Scientist: Which surface of the target, a bacterial DUF4160 domain-containing protein, does this antibody Fv cover?

Colleague: A helix, the loop after it, and neighbouring loops and a strand. All structures and binding outcomes here are computed, not measured.

Scientist: The target sequence is: MPKLFEYLGIIIMFYSNEHEPIHVHGKFQGMESKAELIIIDGKLVDILIKEVRGKRPLEPAKQKDFKEFVAAFSDQIIQRWIDYFVYHKSITCIHIEGRVKR

The starting Fv is: VH: QVQLVQSGAEVKKPGSSVKVSCKASGYTFTKSLISWVRQAPGQGLEYLGYILPIYLITNYNEKFKGRVTITADKSTSTAYMELSSLRSEDTAVYYCARSPARTTNSKPDEVWGQGTMVTVSS VL: DVVMTQSPLSLPVTLGQPASISCRSSQSVLDEKGESMLNWFQQRPGQSPRRLIYKASNRDSGVPDRFSGSGSGTDFTLKISRVEAEDVGVYYCMQIFHMPHTFGQGTKLEIK

Predicted structure:
């Protein structure tokens, strides 16, 4: 499963495309949460944070950091999803310096 | 089996529009990308753009920006390509092609429609 | 746009002999881990294109093993080890790394 980004110690990665919607996992120190990108008519309309079965969720501060990153980088996440799952392109993890702006 | 069936040939006047359909069967329509490609007489293949029907995400060749629109109807498993402001140089065979997502349990099988001849003449 | 240049554009071949088609891209089509995002297509007379090779060297399902692809980055080759009558048609390379995706001009293979 490819790693997409590292942000404030959180590893953001894809797991599978078998489940709708497009989703990424945020992993930090053994804790893990999932972000689902809700896309309607080709546009992102919401990001839903979900628990991962059998995993402890990200602590509140890290979960906020995770959601803010996914919101700020949603276009790149969607494009990397298409590149990886449809075009079979290899992708490399990008380390993000500093905090994203809302 | 996986099949893409396109609408029939069309003869159009310059300045009009054409809308070509591409009906999918034998696979989950929403989990594959549909691309559109054309081939003018005596020329090679030219990429127009794609749609990902599950999200209706599109991407277009900048050459055709403002003239091409790609859509999909999930309920009929049909993709559409509309080209407006037709010119004689838009005379071509128009193809749709399907690319499955990597996590399907099938091999990466690319499937093409039979093609739709569009003739633009005065 | 990335320009894909094929040579030769016309390729008469004696039945049973090998054929080789070259494709060169104006920019690298390597992904971040060194895989080449280049496909090869066959278009038989009166038919839709058919993908033969993806990622420079991988044969698609049902493609005979006499077809092989090689090359990396900007220079690519499609080889047919032993041409058969059914191989008549036009062959295209296509890069899928840069948007818009672009095709070579085509190589017409004929039996002489």

H: and L: mark the heavy and light chains, each numbered sequentially, and target residues have no prefix. How does predicted affinity respond to F to W at position L:97? In CDR-L3, phenylalanine rests against K89 and hydrogen-bonds to it through its backbone.

Colleague: It holds steady, so the parent sequence stays. Tryptophan still lies against K89 but loses the bond.

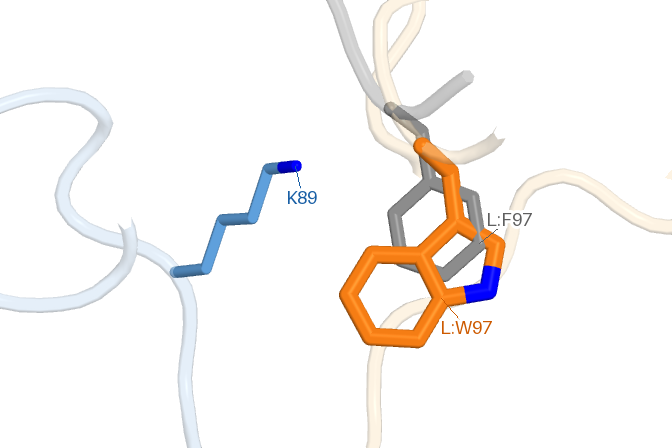
F to W at position L:97 beside K89, with the old side chain gray, the new orange and target residues blue. The close-ups each come from a single predicted structure, whose polar contacts are dashed; the description keeps to bonds found in a majority of the models.

Scientist: H:R102 in CDR-H3 contacts Y84, F85 and H88 and bonds to their backbones. Does binding survive R to Y there intact?

Colleague: Yes, it is predicted intact, though the mutation isn't kept. Tyrosine retains the F85 backbone bond and contact with F85 and H88, which may suffice.

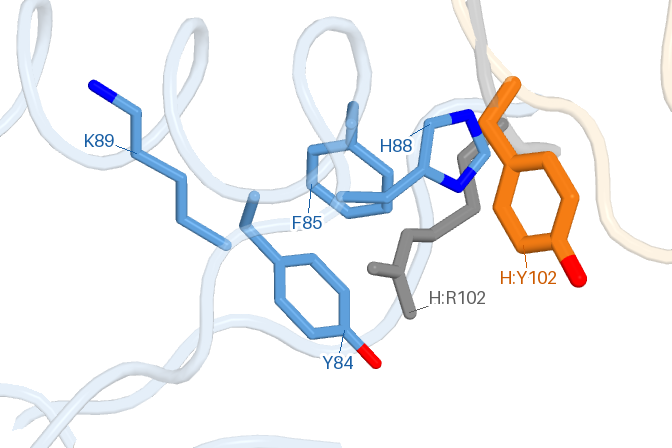
R to Y at position H:102, with Y84, F85, H88 and K89.

Scientist: Estimate the effect of Y to V at position H:50, where the CDR-H2 tyrosine grazes Q79, I82 and Y87.

Colleague: It likely impairs binding severely. The mutant cannot be placed reliably, so contacts offer no explanation.

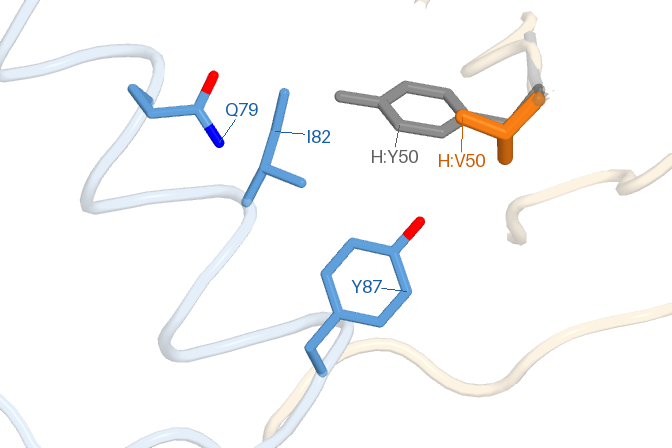
Y to V at position H:50, overlaid on the parent pose, with Q79, I82 and Y87.

Scientist: H:Y55 lies against I22 and I39 and bonds to the I22 and G42 backbones. Is Y to N tolerated there?

Colleague: No, predicted affinity drops. The mutant's placement is uncertain, but asparagine may be too small and polar for those isoleucines.

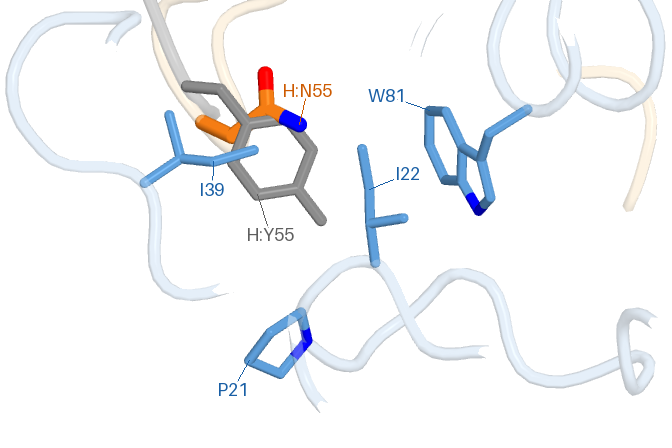
Y to N at position H:55, with P21, I22, I39 and W81.

Scientist: Back at the phenylalanine against K89, is F to Y at position L:97 a gain, a loss or neutral?

Colleague: Neutral in the predictions, and not kept. Both K89 interactions persist, so the hydroxyl seems to add little.

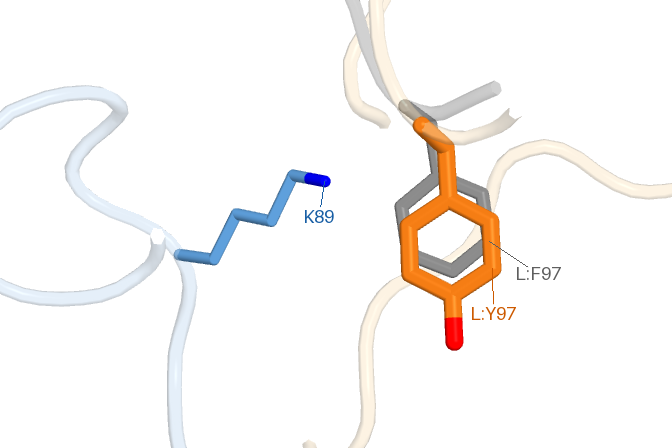
F to Y at position L:97, with K89.

Scientist: Describe the effect of F to Q at position L:97, replacing that same ring.

Colleague: Predicted affinity rises sharply, and this becomes the parent sequence. Glutamine keeps only the backbone bond to K89. Elsewhere, H:T30 gains a hydrogen bond to E20, and H:K31 to the N17 and H19 backbones. Shedding the ring may let the Fv settle differently.

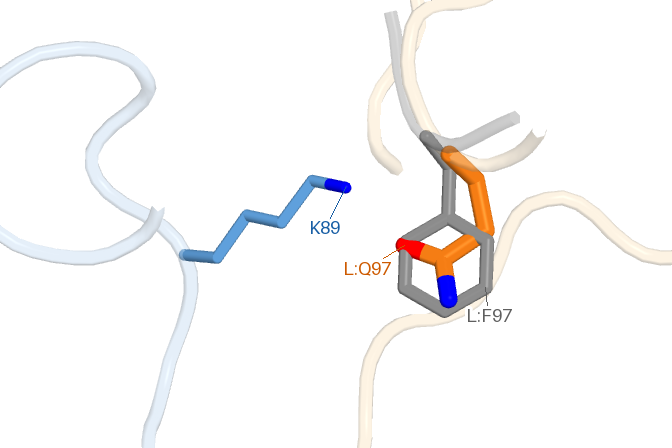
F to Q at position L:97, with K89.

Scientist: Take R to Y at position H:102, E to Y at position L:32 and K to Q at position L:55. The arginine contacts N17, Y84, F85 and H88, the glutamate pairs with R80 and bonds to T92, and the lysine bonds to H88's backbone. Does binding survive intact?

Colleague: No, predicted binding weakens greatly. H:Y102 and L:Q55 both bond to H88, while L:Y32 rests on I91 and T92 without the salt bridge or hydrogen bonds. That loss may matter, but no mutation is isolated.

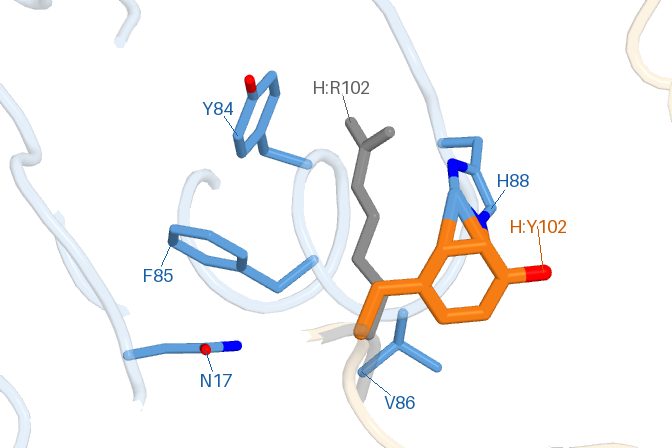
R to Y at position H:102, with N17, Y84, F85, V86 and H88.

Scientist: What is your estimate for D to R at position H:109, which has no lasting target contact?

Colleague: It likely maintains binding, and the parent sequence stands. Arginine makes no stable contact either, probably why reversing the charge matters little.

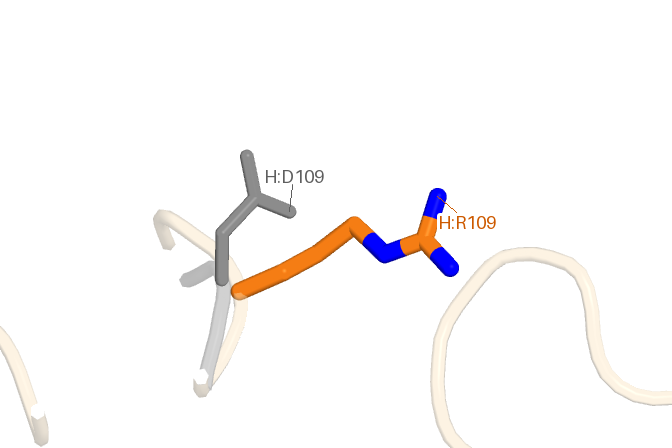
D to R at position H:109, with no target residue near enough to draw.

Scientist: Are S to H at position H:99, P to S at position H:100 and T to S at position H:103 tolerated together? Beforehand, the first grazes V86, the second grazes F85 and V86, and the third contacts E18.

Colleague: Yes, predicted affinity even improves, and all three join the parent sequence. The glancing contacts persist, H:S103 leaves E18, H:K31 loses its bonds to N17 and H19, and L:K55 settles against H88. These shifts don't clearly explain the gain.

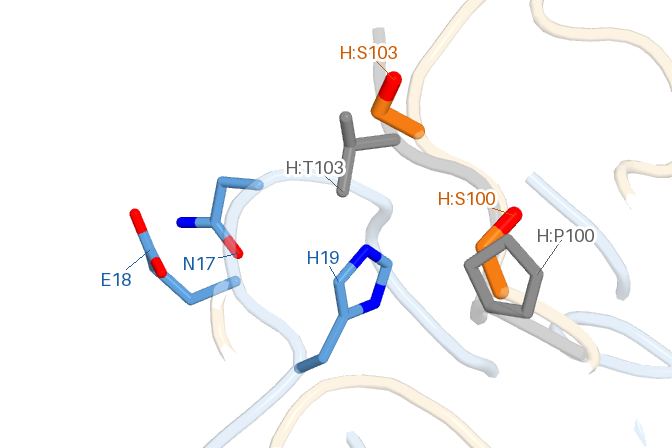
T to S at position H:103 and P to S at position H:100, with N17, E18 and H19.

Scientist: H:Y50 now rests on I82. How would you label Y to N there?

Colleague: A predicted loss. Asparagine bonds to Y87 instead, apparently too little to replace the ring's packing.

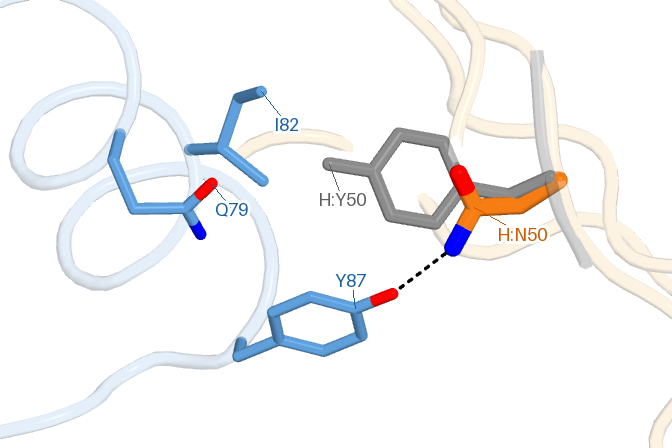
Y to N at position H:50, with Q79, I82 and Y87.

Scientist: What follows from A to I at position H:101, where alanine only brushes W81, F85 and V86?

Colleague: Predicted affinity rises, and the parent sequence takes this mutation. Isoleucine presses against W81, plausibly burying more hydrophobic surface.

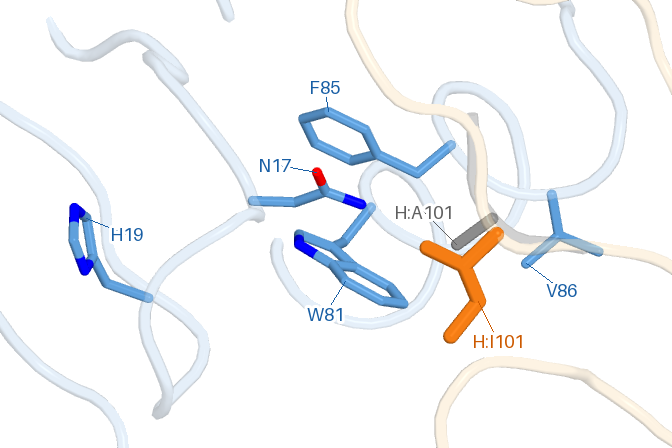
A to I at position H:101, with N17, H19, W81, F85 and V86.

Scientist: H:L33 in CDR-H1 sits against V86 and Y87. Does binding come through L to W there intact?

Colleague: No, it is predicted to weaken. Tryptophan keeps both contacts and bonds to V86's backbone, but H:Y50 and H:L52 leave I82, and H:I101 leaves W81. Its bulk probably displaces them.

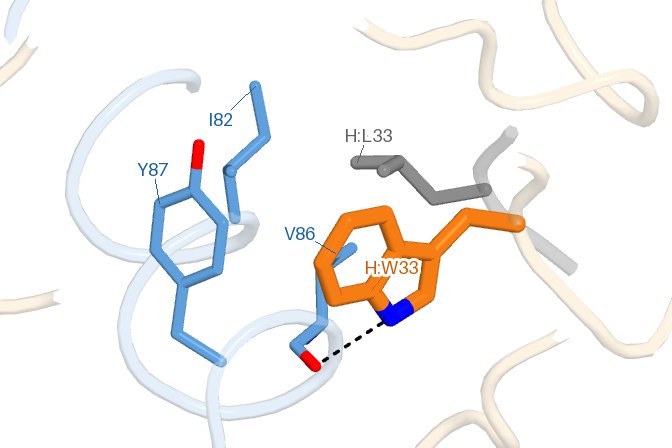
L to W at position H:33, with I82, V86 and Y87.

Scientist: Estimate L to I at position H:33, against the same pair.

Colleague: It likely impairs binding. Isoleucine holds V86 but misses Y87, perhaps because it branches closer to the backbone.

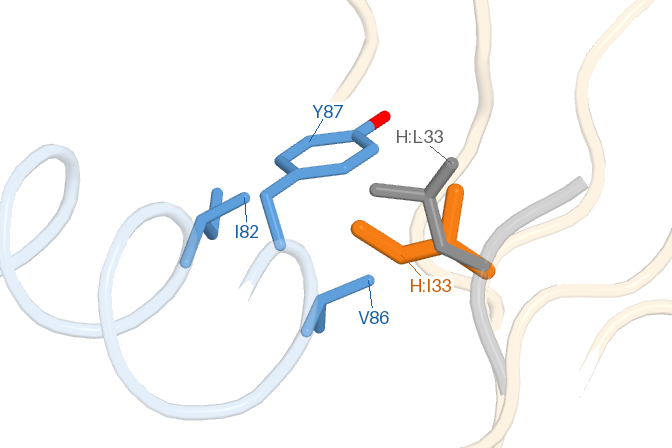
L to I at position H:33, with I82, V86 and Y87.

Scientist: L:E32 in CDR-L1 pairs with R80, touches I91 and bonds to T92. Is E to R tolerated there?

Colleague: No, computed affinity falls. Arginine still touches T92 but loses the bonds and puts positive charge near R80, suggesting repulsion.

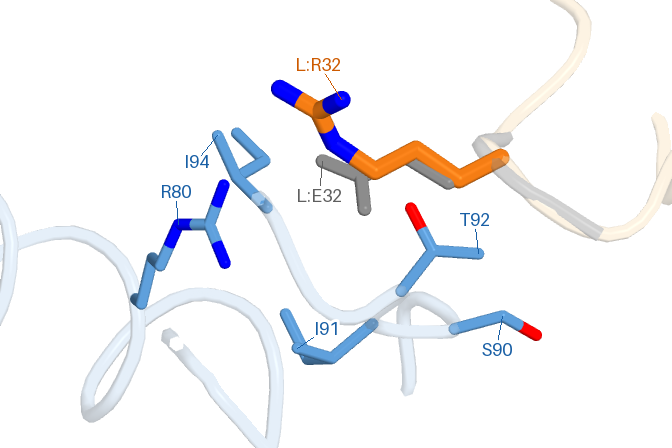
E to R at position L:32, with R80, S90, I91, T92 and I94.

Scientist: Label this mutant: I to H at position H:54, I to A at position H:101 and D to N at position L:31. The isoleucines touch E20 and W81 respectively, and the aspartate bonds to S90.

Colleague: A large predicted loss. H:H54 leaves E20, L:N31 merely skims K89 and S90, and H:A101 still touches W81. H:R102 also loses its aromatic packing. The cost can't be assigned to one mutation.

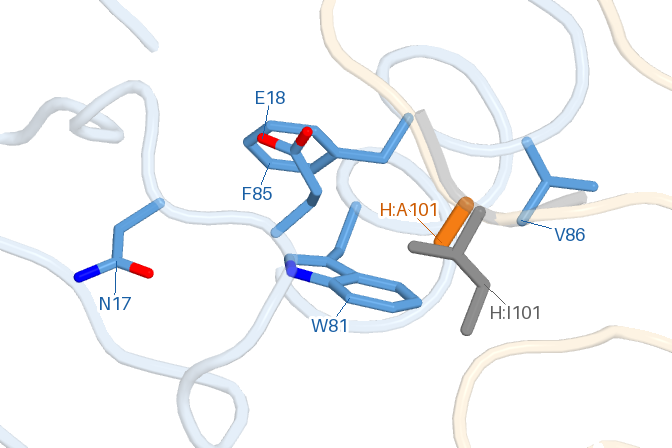
I to A at position H:101, with N17, E18, W81, F85 and V86.

Scientist: Describe the effect of M to Q at position L:37, which lies against K89.

Colleague: Predicted affinity holds steady, and methionine stays. Glutamine also lies against K89, so similar length may be enough.

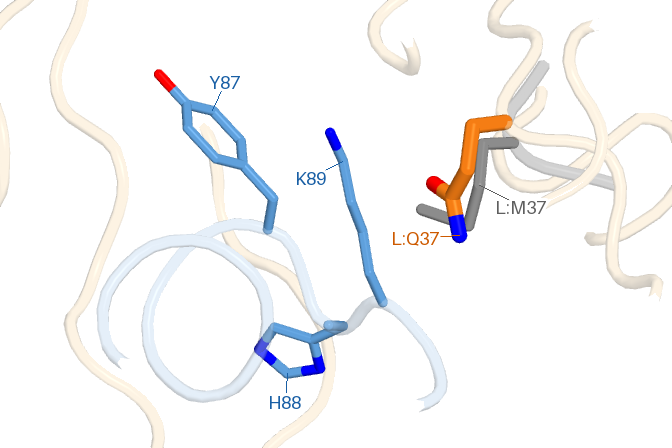
M to Q at position L:37, with Y87, H88 and K89.

Scientist: Does binding survive Y to E at position H:50, replacing the ring on I82?

Colleague: Yes, it is predicted intact, though tyrosine stays. Glutamate both bonds to and leans on Y87, while H:N59 gains a bond to Q79. These may compensate where asparagine's bond does not.

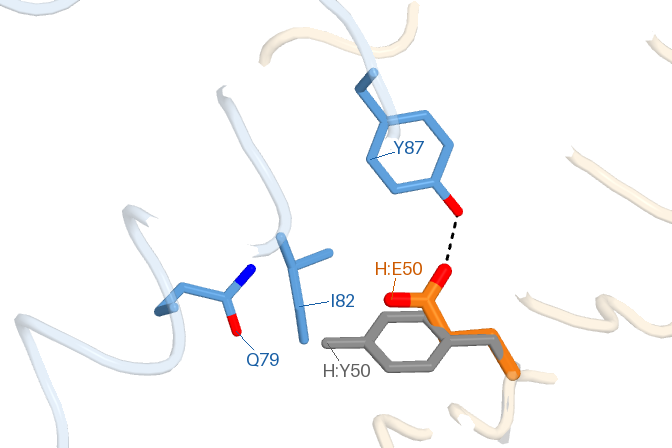
Y to E at position H:50, with Q79, I82 and Y87.

Scientist: Estimate L to F at position H:33, Y to L at position H:50 and D to Y at position L:31 together. The leucine touches V86 and Y87, the tyrosine touches I82, and the aspartate bonds to S90.

Colleague: They likely impair binding greatly. H:F33 keeps its contacts, H:L50 moves to Y87, and L:Y31 trades the S90 bonds for one to D83. H:L52 leaves I82 and H:I101 leaves W81, suggesting a poorer fit with no single cause identifiable.

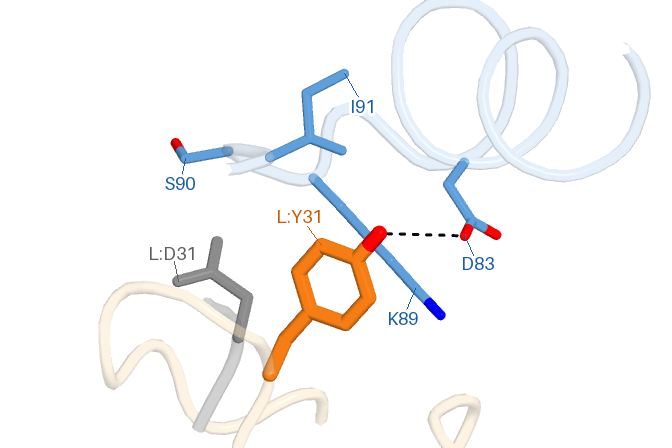
D to Y at position L:31, with D83, K89, S90 and I91.

Scientist: Which sequence ranks best overall?

Colleague: The one carrying L:Q97, H:H99, H:S100, H:I101 and H:S103, with a confidently modelled interface and far better predicted binding than the start: VH: QVQLVQSGAEVKKPGSSVKVSCKASGYTFTKSLISWVRQAPGQGLEYLGYILPIYLITNYNEKFKGRVTITADKSTSTAYMELSSLRSEDTAVYYCARHSIRSTNSKPDEVWGQGTMVTVSS VL: DVVMTQSPLSLPVTLGQPASISCRSSQSVLDEKGESMLNWFQQRPGQSPRRLIYKASNRDSGVPDRFSGSGSGTDFTLKISRVEAEDVGVYYCMQIQHMPHTFGQGTKLEIK

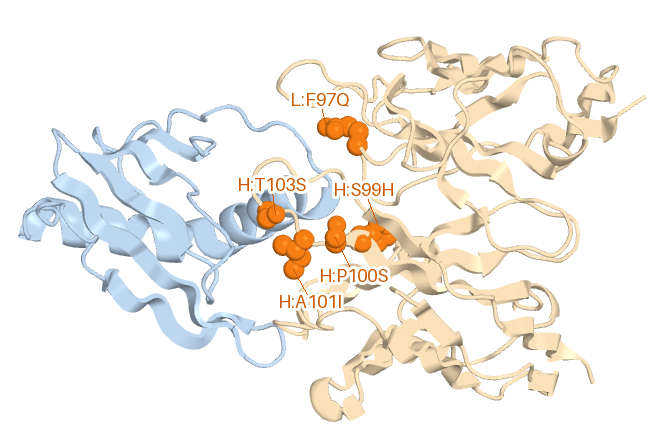
The final complex, with the target pale blue, the binder pale orange and side chains differing from the start as orange spheres.

Scientist: What does this target want from a binder?

Colleague: The predictions favor well-fitted hydrophobic side chains along the helix: H:L33 on V86 and Y87, H:I101 on W81, and H:Y50 on I82, although glutamate serves about as well there. They also favor aromatic H:Y55 against I22 and I39, acidic L:E32 beside R80, and glutamine over a ring at L:97. L:D31 bonding to S90 looks useful, though it only changes alongside other mutations.

They disfavor positive charge near R80, extra bulk or different branching at H:33, valine or asparagine at H:50, and asparagine at H:55.